# Exploring a minibinder interface on a DUF4468 protein

The target is a DUF4468 domain-containing protein from Catalimonadaceae.

Target sequence: MRTFILIIGYWLMISVSLYAQAPHSGSVILTNQTQVEGKVDINSFINSAIVTTPDERQLTYHASMIDEIVTVDDCDQMRTFRCYDYRSNSFFDRMEKKLFQVVSDGSIVLLRRVFEYDIFDADDEYTVQEWYYVTEKNKVERIRNFRRQVLPLMNDYAEEMQAFRSRNNIKLRRLNDEVSMFLMVSYYNRLHTLEEDTALSQLTSK

Starting minibinder sequence: MTPAEFRAIVRAIAREFAPGEPEMQEILIEYLRIMHTGSKALLDAMIQDVRDIFEEERRRREAAARRR

Modelled complex:
């Protein structure tokens, strides 16, 4: 009886893993600027990308070897991943290279890392997300309190951001409210992109 | 779900919850496209999270309009 239950539990774990998301088509740009194409599986636990090339070889690249990854999912949606230095031990100023998904790009880069746990729940997917941001200093920081850490960085457009927040009734009540963080950062980045495009248009037109 | 079905769904959601707000619609579409994990169940959960945020405010706005 106990052995049968353990075998069933083991097969259920294997079956869930076998039916997890298939690796997506993608391109990995290495730090030496070589491109590797194939099915890309990004694993945040080991901070690596596993690429299955068209000839079915598996190549494992640690984040330290990667500049950028672009994948296309089953719905044709592109995802971008980049390697950044992250301070893993502030006492010795130790930096560790990690892979991050770029969720919003611009003057403030909004990043996340996704950890999938599929071991024992009736739901097929259990995920934990860690949220980070990057500023012009190229320093990656974890978002623990968006209102205290990220919102003050938007002060150059404080009136526009307050108007956007007010007209859309964006409440920053929860520390990791991903929708609210994405809306605020993406609007802020669009304001900067519009300003840059206007400046370029004025330079190129007479 | 097909890519065309996905795009139609995210556009419809954006129009429903941000009517007359084209900048917000574009950002919501981008959110759903980028945050989607390829699973229908996870996409539905993400759409429901967006609905929860905007439905509370939409109902408040509609209630305020009726009191006027």
């Amino acid at each position: 009886m106990r052995t049968f239950i353990l075998i069933i539990g083991y097969w259920l774990m294997i079956s869930v893993s076998l039916y997890a998301q298939a690796p997506h088509s993608g391109s990995v740009i290495l730090t030496n600027q070589t491109q590797v194409e194939g099915k890309v599986d990004i694993n945040s636990f080991i901070n690596s990308a596993i690429v299955t090339t068209p000839d079915e070889r598996q190549l494992t690249y640690h984040a330290s070897m990667i500049d950028e990854i672009v994948t296309v999912d089953d719905c044709d949606q592109m995802r971008t991943f980049r390697c950044y230095d992250y301070r893993s031990n502030s006492f010795f100023d130790r930096m560790e290279k990690k892979l991050f998904q770029v969720v919003s790009d611009g003057s403030i880069v909004l990043l996340r890392r996704v950890f999938e746990y599929d071991i024992f729940d009736a739901d097929d997917e259990y995920t934990v997300q860690e949220w980070y941001y990057v500023t012009e200093k190229n320093k990656v920081e974890r978002i623990r309190n968006f209102r205290r850490q990220v919102l003050p960085l938007m002060n150059d457009y404080a009136e526009e951001m307050q108007a956007f927040r007010s007209r859309n009734n964006i409440k920053l009540r929860r520390l990791n409210d991903e929708v609210s963080m994405f809306l605020m950062v993406s609007y802020y980045n669009r304001l900067h992109t519009l300003e840059e495009d206007t400046a370029l248009s004025q330079l190129t037109s007479k | 779900m097909t890519p065309a079905e996905f795009r139609a769904i995210v556009r419809a959601i954006a129009r429903e919850f941000a009517p007359g707000e084209p900048e917000m619609q574009e950002i919501l579409i981008e959110y759903l496209r980028i945050m989607h994990t390829g699973s229908k169940a996870l996409l539905d959960a993400m759409i429901q999270d967006v609905r929860d945020i905007f439905e509370e405010e939409r109902r408040r706005r509609e209630a305020a309009a009726r009191r006027r």

All the effects described here come from computer-predicted structures evaluated at the interface, so neither structures nor outcomes are measurements.

## The binder's second helix

The first candidate changes I to G at position 27 and I to V at position 53. Binder I27, on the second helix, lies against target F164, F182, L183, S186, Y187 and R190, while I53, on the third, touches target V179.

The pair ranks better and becomes the incumbent, the design that new mutations build on. G27 only grazes the target and V53 has no lasting contact, but binder E21 gains contact with target N168, and binder E23 and E26 add interactions with target R190. These may offset the lost packing, though neither mutation can be credited alone.

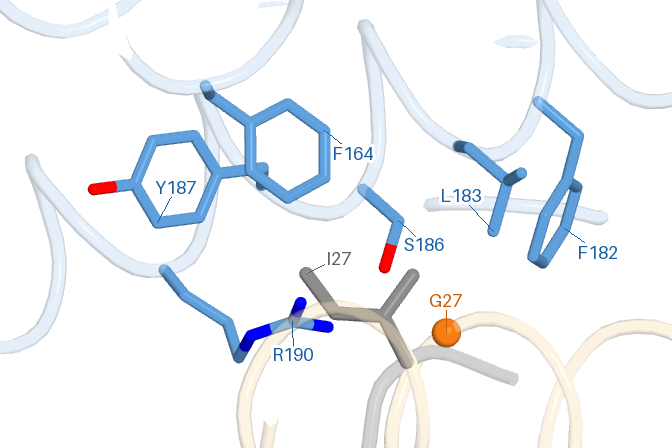
I to G at position 27, with the old side chain gray, the new residue orange, and target F164, F182, L183, S186, Y187 and R190 blue. Only one of the repeated predictions is pictured each time, with dashes for its possible hydrogen bonds; the text follows the consensus of the predictions, so the two can differ.

Next come E to R at position 23 and R to G at position 33. Binder E23 touches target Y187 and forms a salt bridge and a backbone hydrogen bond with R190. Binder R33 rests on target Q77 and makes backbone hydrogen bonds with M78 and R79.

This candidate ranks far worse and cannot be placed reliably on the target. Reversing a charge beside an arginine could be responsible, as could putting a flexible glycine into the helix at this point.

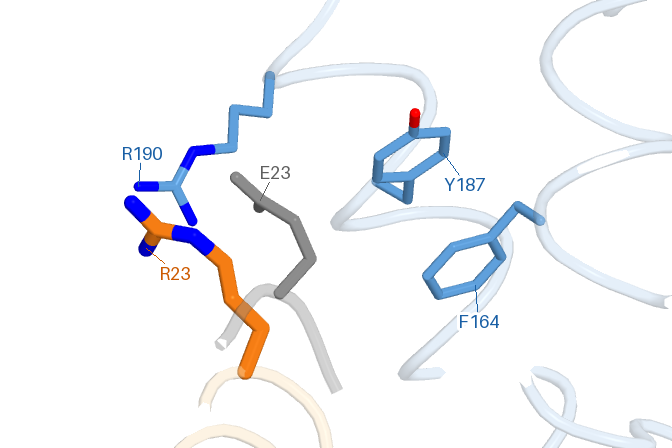
E to R at position 23, with target F164, Y187 and R190.

A single mutation, Y to F at position 31, removes just a hydroxyl group. Binder Y31 hydrogen-bonds to target E178 and sits against E178, V179 and F182.

The result is a far poorer predicted binder, with no dependable binding geometry. The hydroxyl appears to matter in this incumbent, perhaps through its hydrogen bond or because a polar tip suits the edge of a hydrophobic patch.

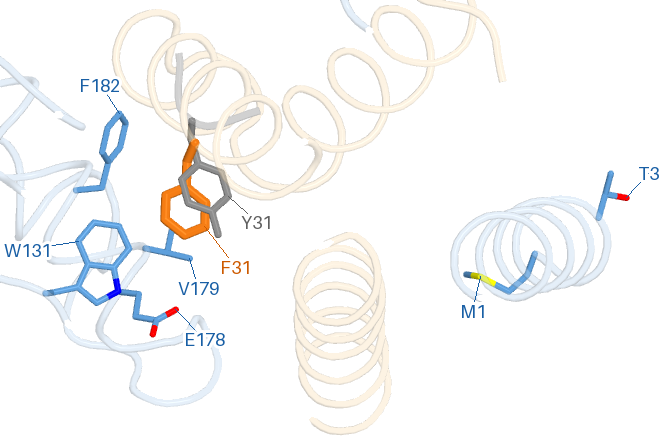
Y to F at position 31, among target residues including W131, E178, V179 and F182.

## The third helix and the charged rim

Changing D to E at position 52 lengthens an acidic binder side chain that has no regular partner on the target.

The ranking hardly moves, and the incumbent stays. E52 also sits clear of the target, which probably explains why. Elsewhere, binder H36 picks up a hydrogen bond to target D73 and contact with Q77, to no evident benefit.

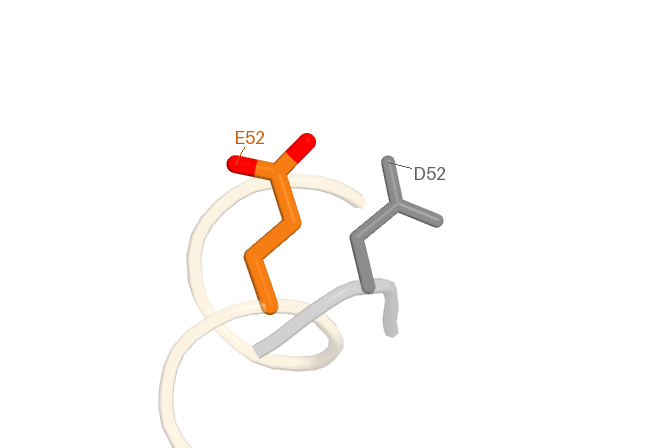
D to E at position 52, with no target residue near enough to draw.

Another candidate combines E to Y at position 30 with D to K at position 49. Binder E30 leans on target F182, whereas binder D49 makes no consistent contact.

It ranks worse. Y30 still meets target F182, and K49 forms a salt bridge with target E178. The binder also shifts, and its E23 gains a salt bridge to target R167 while losing the backbone hydrogen bond to R190. The rearrangement may cost more than the new charge pairs return.

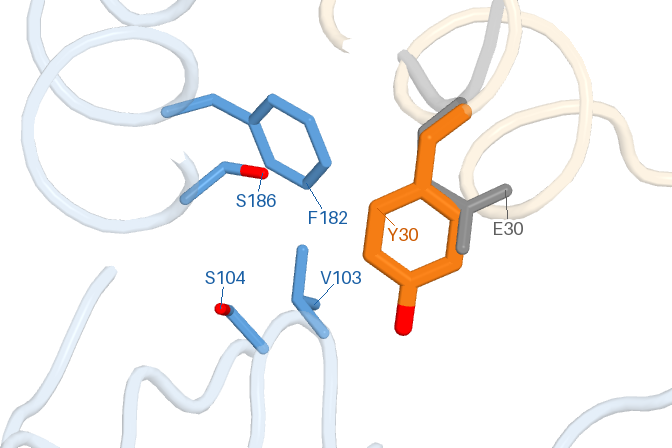
E to Y at position 30, with target V103, S104, F182 and S186.

Near the binder's C terminus, A to R at position 65 replaces a residue that does not engage the target.

This one ranks about level and is not kept. R65 finds no partner either, as might be expected outside the interface. In the model, binder H36 gains a hydrogen bond to target D73, and binder R60 approaches the similarly charged target K171.

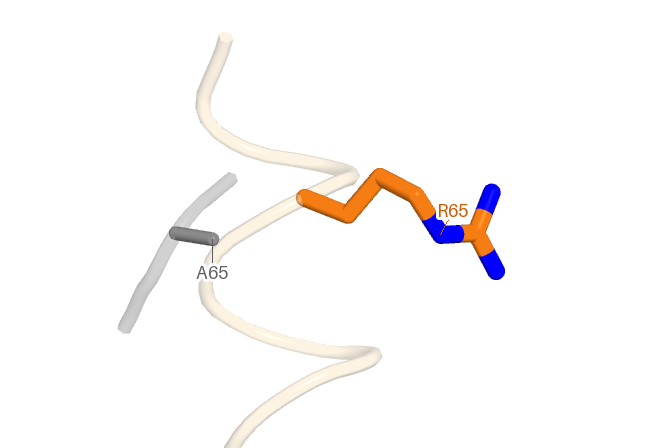
A to R at position 65, with the old binder overlaid on the new pose and no target residue within drawing range.

The next pair is E to Y at position 26 and V to Y at position 53. Binder E26 lies along target R190 and forms a salt bridge with it, while binder V53 has no persistent contact.

Together they give a poorer predicted binder. Y26 touches target R190 without pairing with its charge, and Y53 finds nothing steady to hold. The binder moves, gaining contacts with target R167, N168 and V179, but its P3 leaves target C75 and D76, and its F6 leaves C75. Either the missing salt bridge or this loosening of the first helix could contribute.

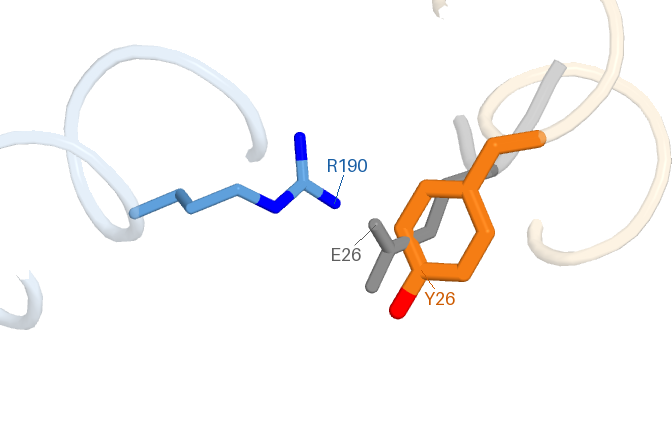
E to Y at position 26, beside target R190.

## Around target W131 and F182

Here the mutations are M to I at position 35 and E to D at position 57. Binder M35 nestles against target R112 and W131, and binder E57 touches target N169.

The candidate ranks worse, and its placement is too uncertain to read contacts from. Flexible methionine may fit against tryptophan in a way that branched isoleucine cannot, although aspartate's shorter reach and weaker helix preference could also matter.

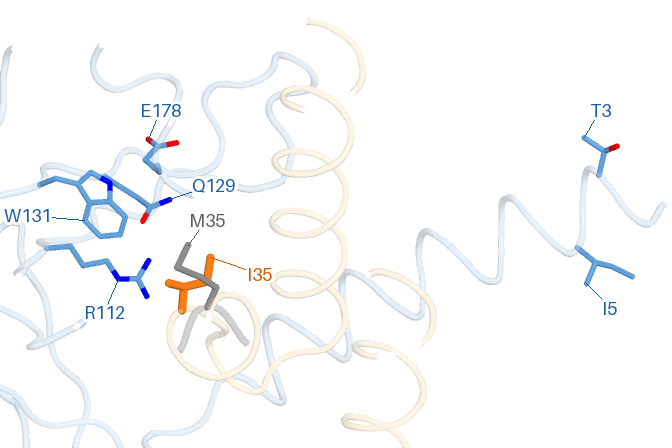
M to I at position 35, with target residues including R112, Q129 and W131.

Another pairing takes M to Y at position 35 and L to F at position 42. This again replaces the methionine lying on target R112 and W131, along with a binder leucine that has no stable target contact.

It ranks far worse, with no trustworthy arrangement of the two chains. A rigid ring might crowd the methionine's site, or F42 might disturb the binder's own fold. The pair cannot separate these explanations.

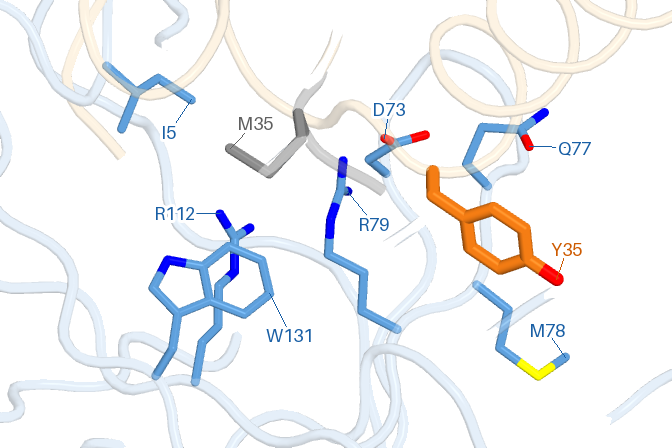
M to Y at position 35, with the variant overlaid on the earlier design's pose near target residues including R79, R112 and W131.

With Y to N at position 31, a small amide replaces the binder tyrosine that touches target V179 and F182 and hydrogen-bonds to E178.

Predicted binding is far poorer, and the model settles on no convincing complex. Asparagine can hydrogen-bond but lacks the ring's reach and surface. Taken with the phenylalanine result, this suggests that the site favors both the ring and its polar tip.

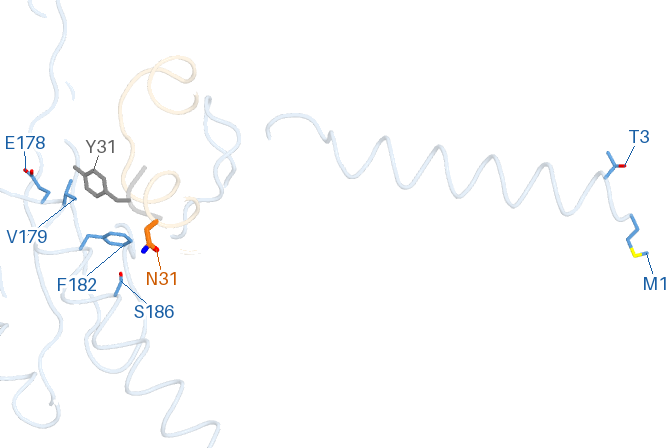
Y to N at position 31, with target residues including E178, V179, F182 and S186.

## The helical face around target L183

The next candidate makes G to L at position 27 and E to V at position 57. Binder G27 only skims target F182, L183, S186 and R190, and binder E57 contacts target N169.

This is a better predicted binder and takes over as the incumbent. L27 fits against target F164, L183, S186, Y187 and R190, and V57 meets target N168 and N169. The binder repositions, bringing its V53 onto target V179 and its F54 onto target L183. The broader hydrophobic packing plausibly outweighs two costs: binder E21 loses its contacts, including a salt bridge to target R167, and binder D49 nears the likewise negative target E178.

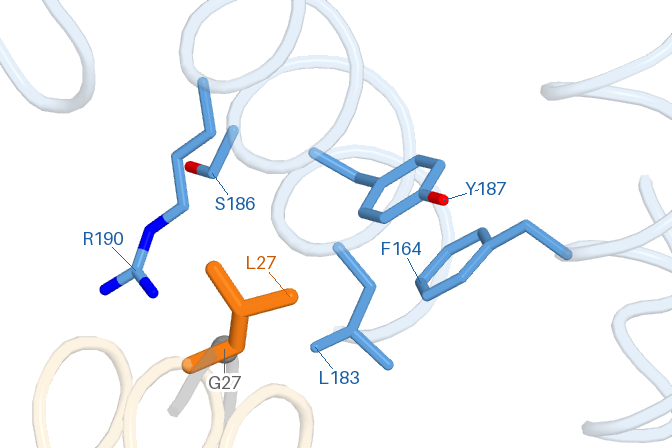
G to L at position 27, facing target F164, L183, S186, Y187 and R190.

On the binder's third helix, M to L at position 46 alters a residue with no sustained target contact.

The candidate ranks better, so L46 is carried forward. It stays off the target too, and the contacts do not explain the gain, though leucine might improve the binder's internal packing. Binder Y31 actually loses its hydrogen bond and packing with target E178, so that bond seems not to be the whole reason tyrosine is favored.

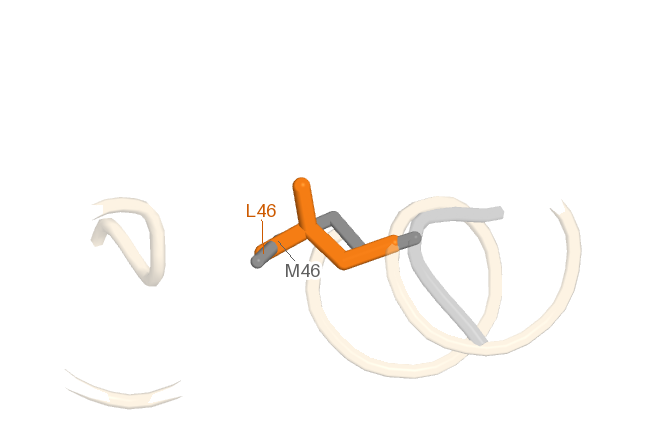
M to L at position 46, with no target residue close enough to show.

Now come L to G at position 27 and V to D at position 57. Binder L27 covers the patch around target F164 and L183, while binder V57 rests on target N168 and N169.

The combination ranks worse. G27 makes only glancing contact, and D57 just brushes target N169 and K171. As the binder shifts, its E21 regains the salt bridge to target R167, but its F54 leaves target L183 and its I34 loses a backbone hydrogen bond to target Q101. Lost hydrophobic packing is a likely cause. Since G27 also appeared in an earlier improvement, its effect may depend on the accompanying mutations.

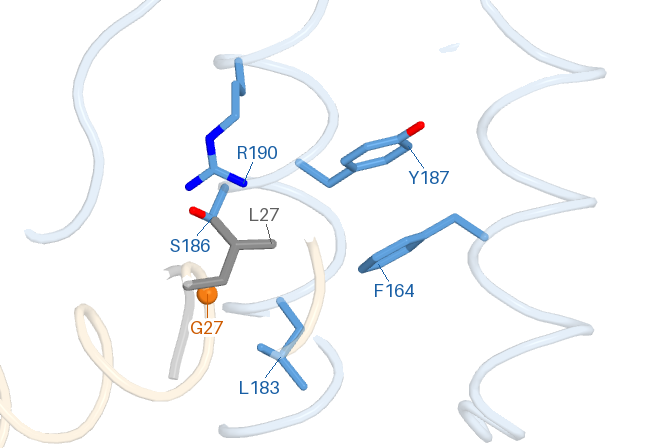
L to G at position 27, with target F164, L183, S186, Y187 and R190.

Three mutations arrive together: L to M at position 27, L to W at position 28 and M to R at position 35. Binder L27 occupies the patch around target L183, which binder L28 touches only lightly, and binder M35 lies against target R112 and W131.

The trio makes a far poorer predicted binder whose position on the target is unresolved. Tryptophan may be too bulky, or the new arginine may be repelled by target R112, but no single mutation can be blamed.

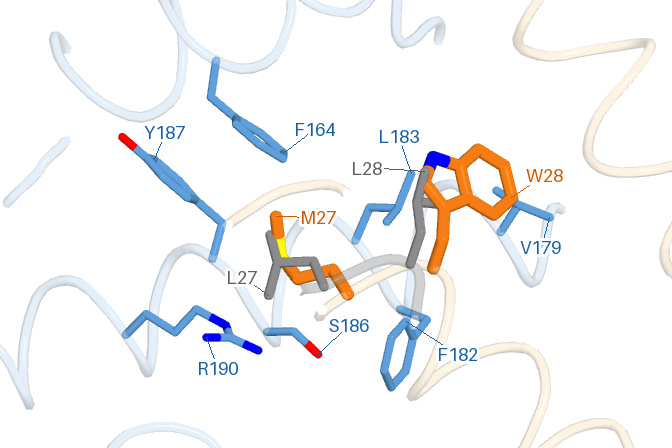
L to M at position 27 and L to W at position 28, with target residues including F164, V179, F182 and L183.

Another triple changes L to I at position 28, R to L at position 58 and E to R at position 62. Binder L28 grazes target L183, and binder R58 and E62 have no settled target contacts.

This candidate ranks better and becomes the incumbent. None of the new residues holds a contact with the target, so the interface offers no direct explanation. An effect on the binder's own packing or charge distribution is possible.

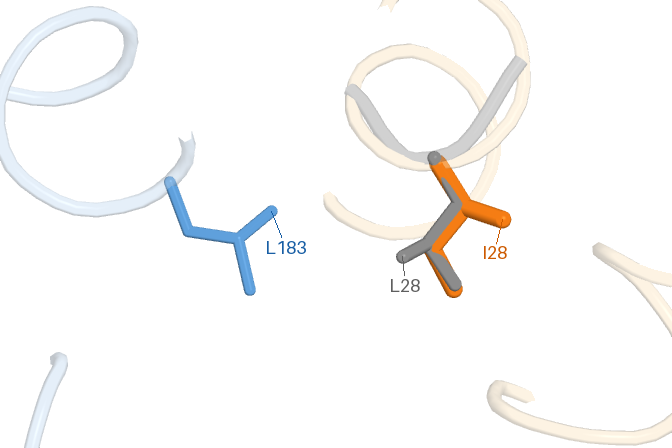
L to I at position 28, near target L183.

## The target's strands

Where the binder's second helix runs into a loop, a candidate changes I to T at position 34 and T to G at position 37. Binder I34 touches target V103 and makes backbone hydrogen bonds with R79 and Q101. Binder T37 has only faint contact with target H24 and R79.

The ranking is essentially unchanged, and the incumbent remains. T34 keeps its interactions with target V103 and Q101 but loses the bond to R79, while G37 stays marginal. Binder M1 and H36 gain contact with target C75, which may balance the loss.

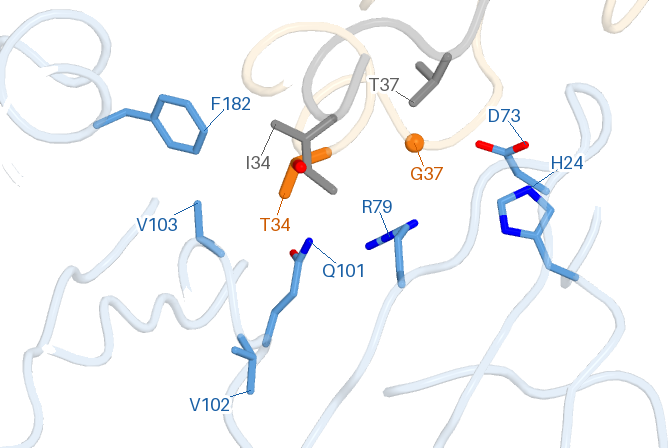
I to T at position 34 and T to G at position 37, with target residues including H24, R79, Q101 and V103.

## Beside target F164

The mutation M to R at position 24 replaces a binder methionine tucked against target F164, N168 and L183.

It ranks far worse. R24 touches and hydrogen-bonds to target N168 but no longer packs against F164 or L183, and binder R33 loses its backbone hydrogen bond to target R79. A charged group probably suits this hydrophobic site poorly, and the new hydrogen bond does not appear to compensate.

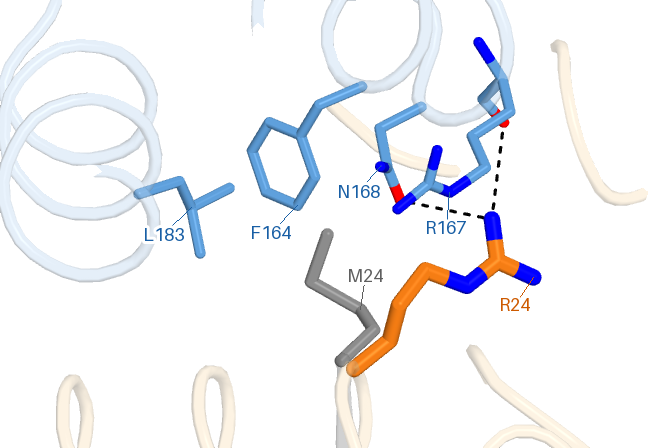
M to R at position 24, with target F164, R167, N168 and L183.

## The whole interface

The best design overall is the incumbent that gained I28, L58 and R62, and it also carries L27, L46, V53 and V57 from earlier candidates. It ranks far better than the starting design, and its interface is predicted with confidence.

Final sequence: MTPAEFRAIVRAIAREFAPGEPEMQELIIEYLRIMHTGSKALLDALIQDVRDVFEEVLRRRRAAARRR

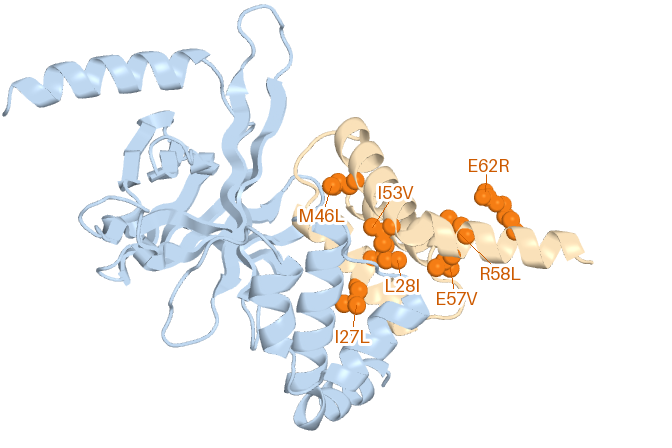
The final complex, with the target pale blue, the binder pale orange and side chains that differ from the start as orange spheres.

The predictions favor a binder that covers target F164, V179, F182 and L183 with largely hydrophobic side chains. Single mutations give the clearest evidence for a flexible, nonpolar methionine at binder position 24 and tyrosine at 31. Leucine at 27 and valine at 57 are favored as a pair, with binder V50, V53 and F54 extending the packing. Methionine at 35 appears to suit target R112 and W131, though its replacements always came with other mutations.

Around that core, the favored models keep acidic binder E26 beside target R190, backbone hydrogen bonds from binder R33, I34 and H36 to the target's strands, and binder P3 and F6 against target C75. Positions outside the interface can matter too, as leucine at 46 shows.

The predictions argue against arginine at binder position 24 and phenylalanine or asparagine at 31. More tentatively, they disfavor replacing M35, placing aspartate at 57, combining arginine at 23 with glycine at 33, and adding large aromatic residues around the core. On this target, a new salt bridge or hydrogen bond seems a poor trade for established hydrophobic packing.